Engineer: A tyrosine near the end of a strand marks this site on NapD, a chaperone from Geobacteraceae. The target sequence is MPISGIVVSCRPDEAGGVAEKLAVYQGIEVHGVLADGKIVAVIEADTIDAEVDLVKGLQQMEGVISVQLAYHNFEDAAPEGAHPAGF

The starting minibinder, 94 residues long, is MSLLVREQLYRRLMNATMEGIKNRKEEVEFDFEFVDKYGREIVIYFNINFIRLKKGKIYPFIAMEFPPDTLNSENLRDAGRIMNEVMDEILRLQ

Analyst: That tyrosine is the target's Tyr71. The binder's third strand pairs with the backbone of target Leu69, while its following loop and second helix lie against the target helix spanning Ile48 to Gln59. All structures and changes in binding here are computed, not measured.

Engineer: Where does the M64F, E65Q, F66N variant land relative to the starting design?

Analyst: Below it, by prediction. In the third strand, Phe64 keeps methionine's contacts with target Leu69 and Tyr71, and Gln65 gains hydrogen bonds to target Ser66 and Gln68. In the loop, Asn66 bonds to target Gln59 and Val67. However, the binder shifts and its Leu71 leaves target Val52 and Val55, which may outweigh the new bonds.

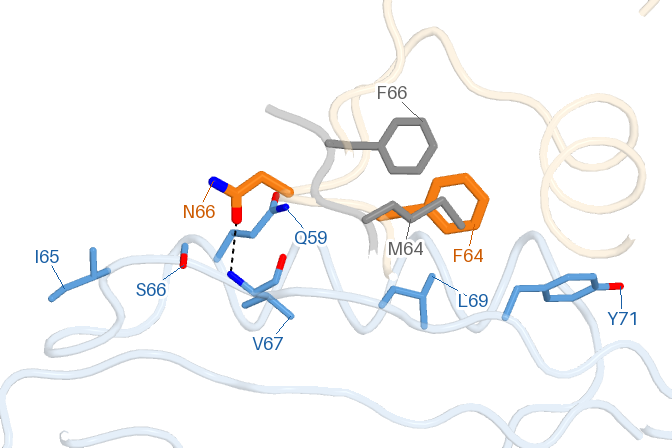
M64F and F66N, with old side chains gray and new ones orange, beside target residues in blue, including Gln59, Val67 and Tyr71. Dashes in these pictures mark polar contacts in a single prediction; the description keeps to bonds found in a majority of the models.

Engineer: Do E65D, L71F and M83I leave predicted binding unchanged?

Analyst: No, it goes down. Binder Leu71 originally rests against target Val52, Val55 and Lys56, while Glu65 and the second helix's Met83 only graze the target strand. The variant cannot be placed reliably, so the cause stays open.

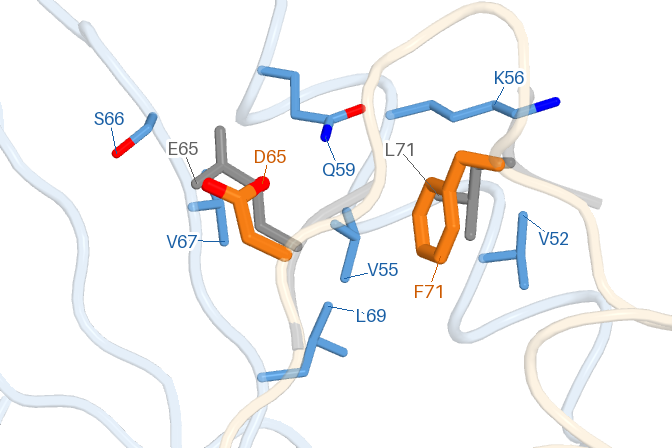
L71F and E65D near target Val52, Val55, Lys56 and Ser66.

Engineer: Is F61I with F66D and M83I an upgrade?

Analyst: No, a large predicted downgrade, with no dependable pose. Binder Phe61 normally meets target Ala70 and His72, and binder Phe66 bonds through its backbone to target Gln59. Removing both rings may cost nonpolar packing.

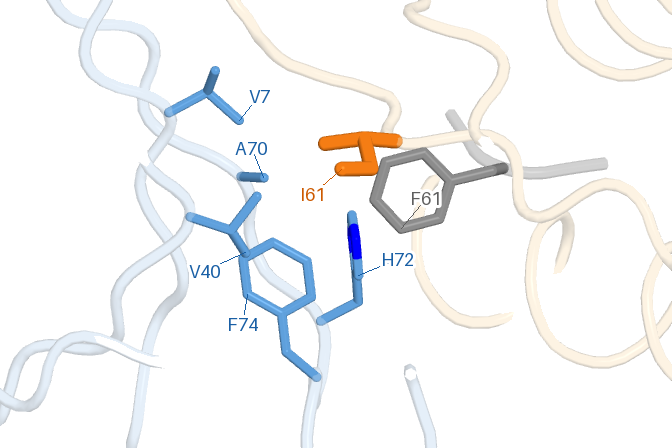
F61I near target Val7, Ala70 and His72.

Engineer: After E65P, L71Y and L76E, does predicted binding go down?

Analyst: Yes, sharply, and the arrangement becomes uncertain. Leu76, in the binder's second helix, sits against target Glu51, Val52 and Tyr71. Glutamate there could bury a charge beside another acid, though the other replacements may also hurt.

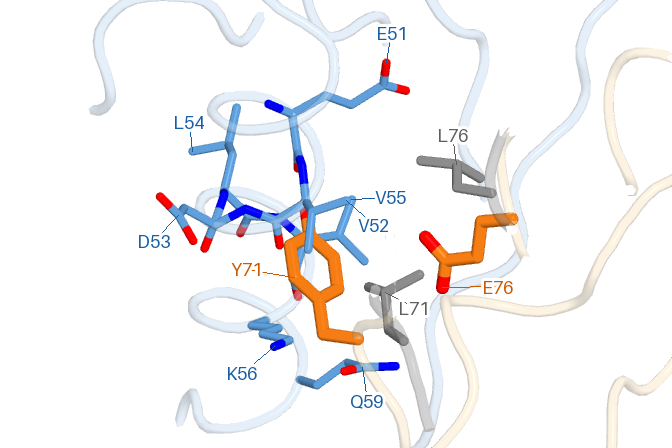
L71Y and L76E, overlaid on the earlier pose, near target Glu51, Val52 and Lys56.

Engineer: Classify the predicted effect of F61Y, M64Y and L71D on affinity: enhancing, neutral or detrimental?

Analyst: Strongly detrimental. No trustworthy complex emerges. Aspartate seems a poor substitute for a leucine touching target Val52 and Val55, but its effect cannot be separated from that of the new strand tyrosines.

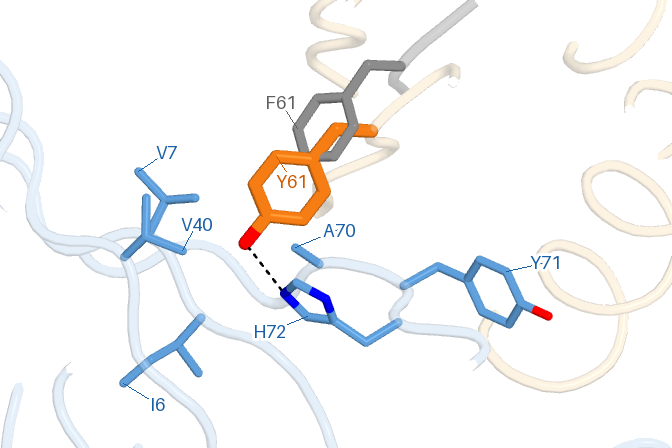
F61Y near target Val7, Ala70 and His72.

Engineer: Where does E65P alone land relative to the running best, still the starting design?

Analyst: Far below it in the prediction, without a reliable pose. Binder Glu65 only brushes target Ser66, Val67 and Gln68, so the backbone is the likelier explanation. Proline lacks an amide hydrogen and restricts the chain, which could distort the strand next to its pairing with target Leu69.

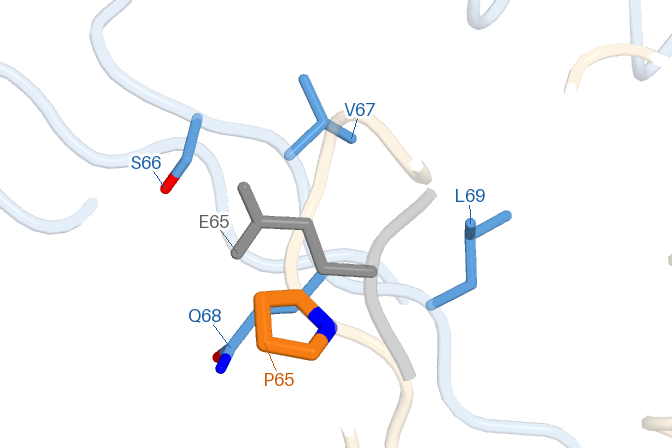
E65P, overlaid on the earlier pose, beside target Ser66 through Leu69.

Engineer: Does A63L leave predicted binding unchanged?

Analyst: No, it goes up. Alanine in the binder's third strand hardly reaches the target, whereas leucine settles against target Val7, Gln68 and Ala70. The longer nonpolar side chain probably fills spare room. Although binder Phe61 loses target His72, this variant becomes the running best.

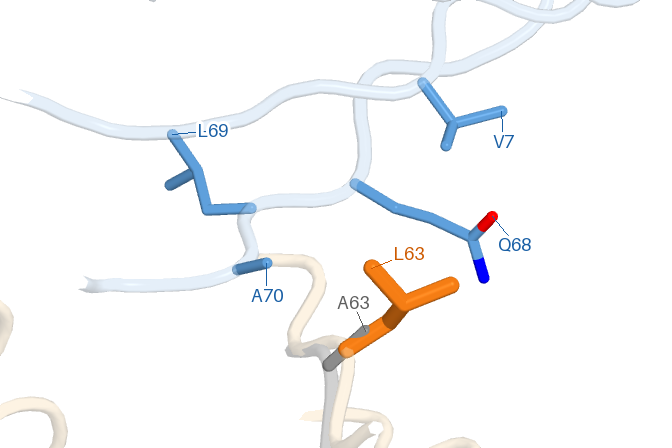
A63L with target Val7, Gln68 and Ala70.

Engineer: Is adding L76Y an upgrade?

Analyst: No, more of a predicted sidegrade. Tyrosine keeps leucine's contacts, reaches target Leu69 and hydrogen-bonds to target Ser4 and Glu51. Binder Met83 loses target Ala70, and burying a hydroxyl has a cost, so gains and losses may cancel. The replacement is not kept.

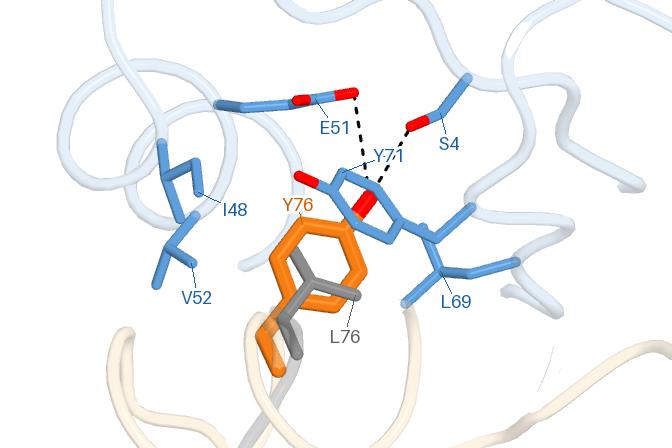
L76Y with target Ser4, Glu51, Leu69 and Tyr71.

Engineer: After N47T, N72Y and M83L, is binding expected to fall?

Analyst: Yes, it falls. Binder positions 47, in the second strand, and 72, in the loop, remain marginal to the interface. Leu83 gives up methionine's packing against target Ala70 and Tyr71, and binder Phe66 loses target Leu69. Either loss could contribute.

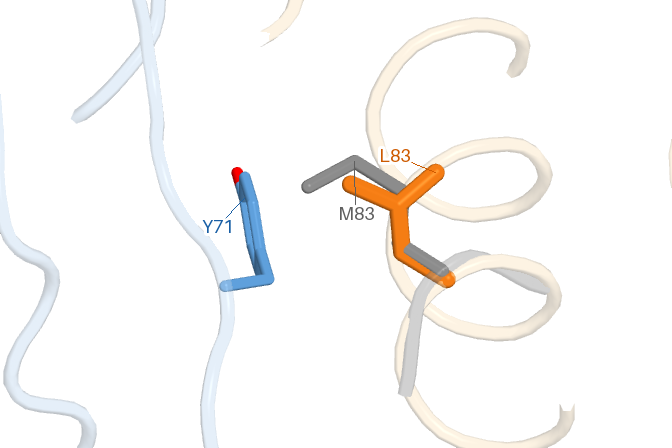
M83L beside target Tyr71, with the old binder laid onto the new pose.

Engineer: How would you classify the effect of L71F, L76Y and M87K on modelled affinity?

Analyst: Enhancing, and all three are carried forward. Binder Phe71 keeps target Val52, Val55 and Lys56 and also reaches Leu69, spanning helix and strand. Binder Tyr76 bonds to target Ser4, while Lys87 has no lasting contact. Since L76Y alone is neutral, the phenylalanine is a plausible contributor, but no variant isolates it.

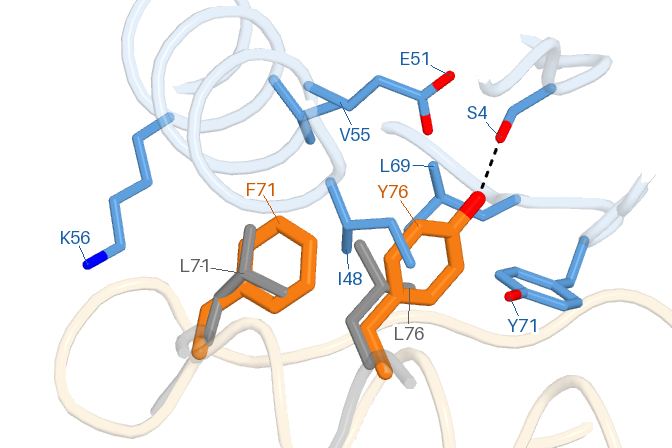
L76Y and L71F with target Ser4, Val55, Leu69 and Tyr71.

Engineer: Where does the F71L, S73D, Y76I variant land relative to the running best?

Analyst: Far below it, as modelled. Binder Leu71 no longer reaches target Leu69, and Ile76 loses the bond to target Ser4 along with the ring's packing. Binder Asp73 trades serine's hydrogen bond to target Asp49 for a like charge beside it, probably adding repulsion.

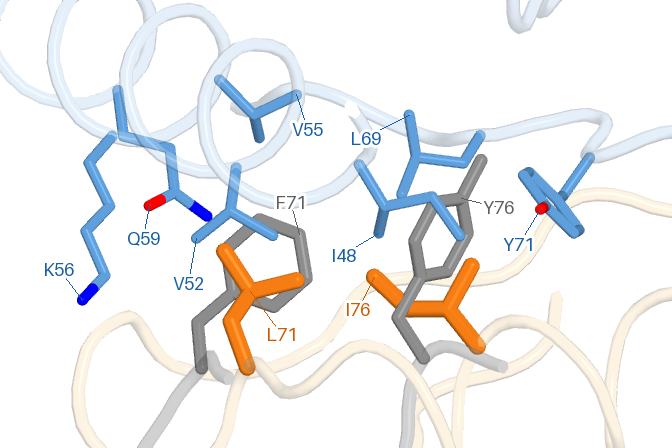
Y76I and F71L with target Val52, Val55, Leu69 and Tyr71.

Engineer: Does L63A leave computed binding unchanged?

Analyst: No, it drops steeply. Alanine still touches target Gln68 and Ala70 but falls short of Val7, and binder Ser73 loses target Ile48. Single replacements in both directions now favor leucine, suggesting that its reach matters.

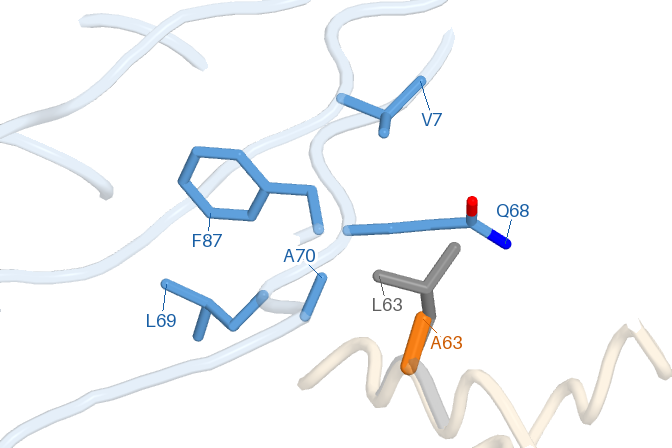
L63A with target Val7, Gln68 and Ala70.

Engineer: Is L63M with F71L and Y76E an upgrade?

Analyst: No, a severe predicted downgrade, with the binder's placement unresolved. All three original side chains lie against nonpolar target residues such as Val7, Val52 and Leu69. Losing two rings and introducing a charge plausibly spoils that fit.

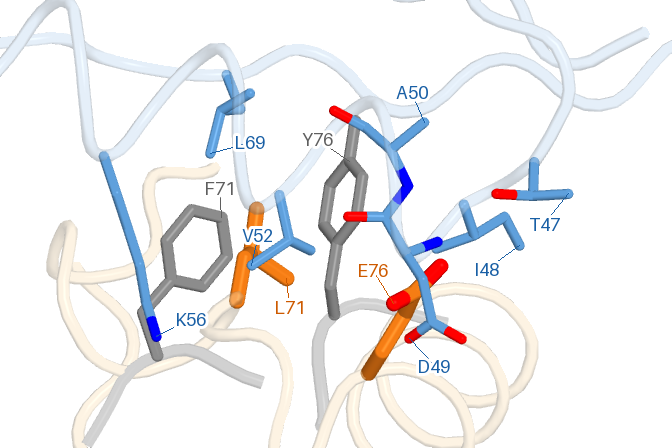
Y76E and F71L, overlaid on the earlier pose, near target Ile48, Val52 and Leu69.

Engineer: After Y76Q, G80E and M83I, does predicted binding go down?

Analyst: Yes, a long way, and no convincing pose remains. Glutamine removes the binder ring lying against target Leu69 and Tyr71. Binder Gly80 skims that same tyrosine, so glutamate might crowd it, though that is conjecture.

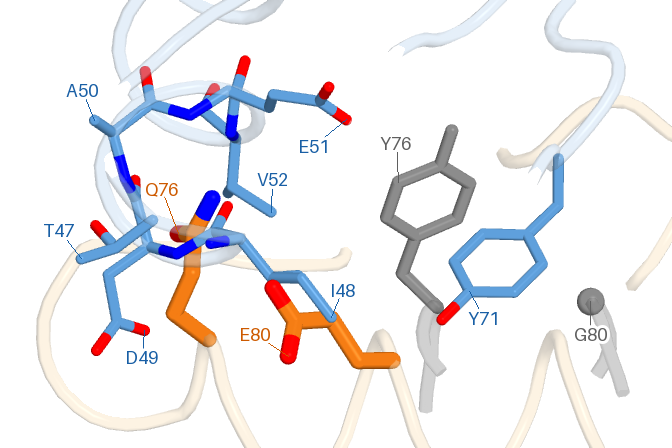
Y76Q and G80E, overlaid on the earlier pose, near target Ile48, Glu51 and Tyr71.

Engineer: Are L13I, N75T and M83T together enhancing, neutral or detrimental for predicted affinity?

Analyst: Strongly enhancing, making this the running best. Binder positions 13, in the first helix, and 75, in the second, have no persistent target contact before or after. Thr83 drops methionine's faint touch on the target strand, and binder Met64 loses packing against target Leu69. The contacts do not explain this gain.

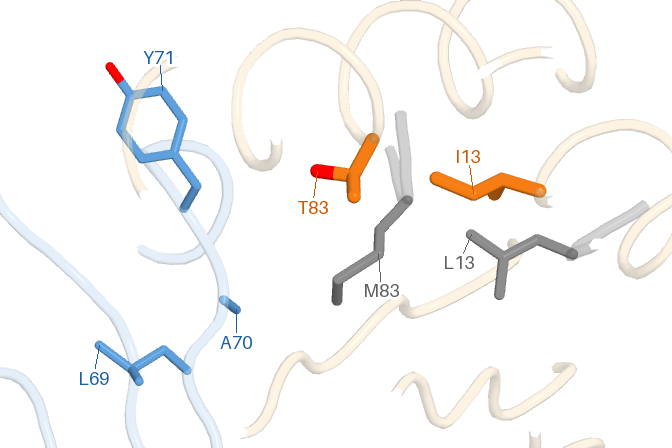
M83T and L13I, shown with target Leu69, Ala70 and Tyr71.

Engineer: Where does the L63K, E65D, F66G variant land against that design?

Analyst: Far below it by prediction, with no settled pose. Lysine brings a charge to where binder Leu63 meets target Val7 and Ala70. Glycine removes the ring touching target Leu69 and may loosen the loop, while aspartate generally suits strands poorly. Any of these could matter.

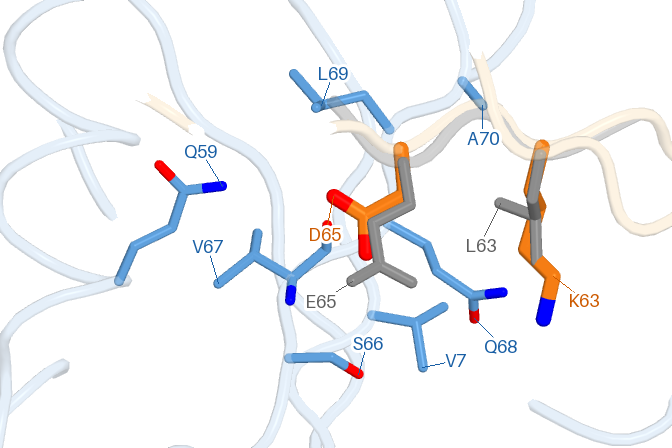
L63K and E65D, overlaid on the earlier pose, near target Val7, Gln68 and Ala70.

Engineer: Do F61Y, S73Y and G80L leave expected binding unchanged?

Analyst: No, it falls heavily, and the new contacts are uncertain. In the running best, binder Phe61 touches target Ala70 and Phe87, and binder Ser73 bonds to target Asp49. Each replacement adds bulk, so crowding is a reasonable guess.

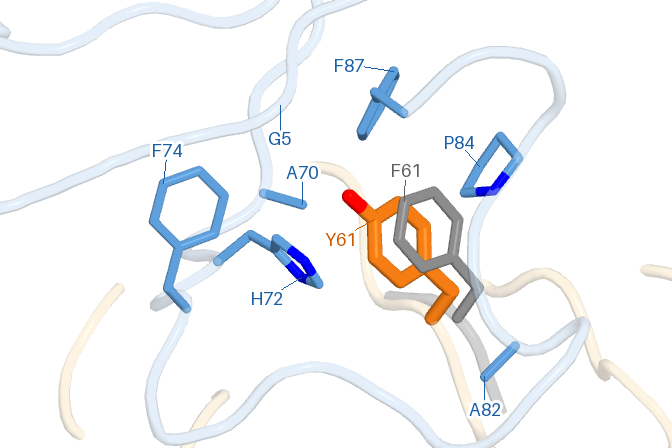
F61Y near target Ala70, His72 and Phe87.

Engineer: Is I51M with R52Q and Y76M an upgrade?

Analyst: No, a large predicted downgrade. Methionine lacks binder Tyr76's hydrogen bonds to target Ser4 and the Ala70 backbone, and loses target Tyr71. In the second strand, Met51 loses target Pro84, while position 52 has no stable contact either way. The binder also shifts, parting its Leu63 from target Val7 and its Phe71 from target Leu69. The tyrosine may help fix the orientation.

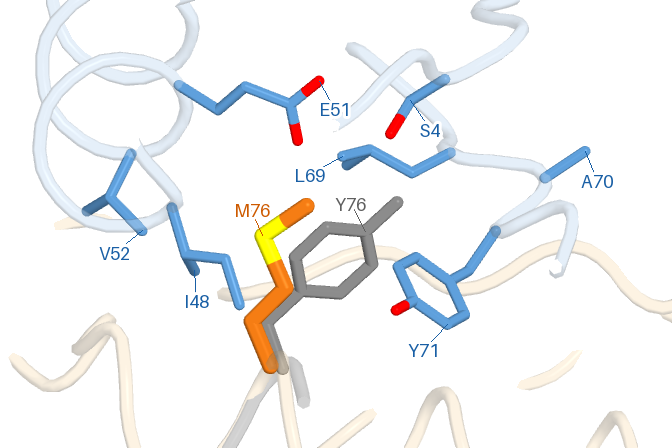
Y76M with target Ser4, Leu69, Ala70 and Tyr71.

Engineer: Which design is best overall?

Analyst: The one carrying L13I, A63L, L71F, N75T, L76Y, M83T and M87K. It is predicted to bind far better than the start, with a confidently modelled interface. Its sequence is MSLLVREQLYRRIMNATMEGIKNRKEEVEFDFEFVDKYGREIVIYFNINFIRLKKGKIYPFILMEFPPDTFNSETYRDAGRITNEVKDEILRLQ

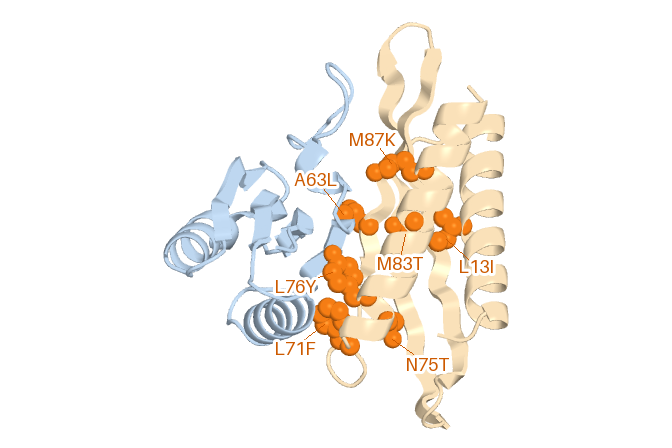
The final complex, with the target pale blue, the binder pale orange and side chains that differ from the start as orange spheres.

Engineer: What does this target want from a binder?

Analyst: The predictions favor a strand paired with target Leu69 through the backbone of binder position 64, with nonpolar side chains alongside. Binder Leu63, reaching target Val7, has the clearest support, and Phe61 sits nearby against target Ala70. In the loop, they favor Phe66 and Phe71 against target Leu69, the latter also covering the target's helical valines. In the second helix, they favor a small hydrogen-bonding Ser73 beside target Asp49 and a Tyr76 linking target Ser4 and Tyr71, although that tyrosine brings no gain alone.

They disfavor proline at binder position 65 and alanine at 63. Less certainly, because the replacements come in groups, they disfavor charges at binder positions 63, 71, 73 and 76, removing the rings at 61 and 66, and bulk at 80. Extra hydrogen bonds do not guarantee better predicted binding, and positions with little or no target contact can still matter greatly.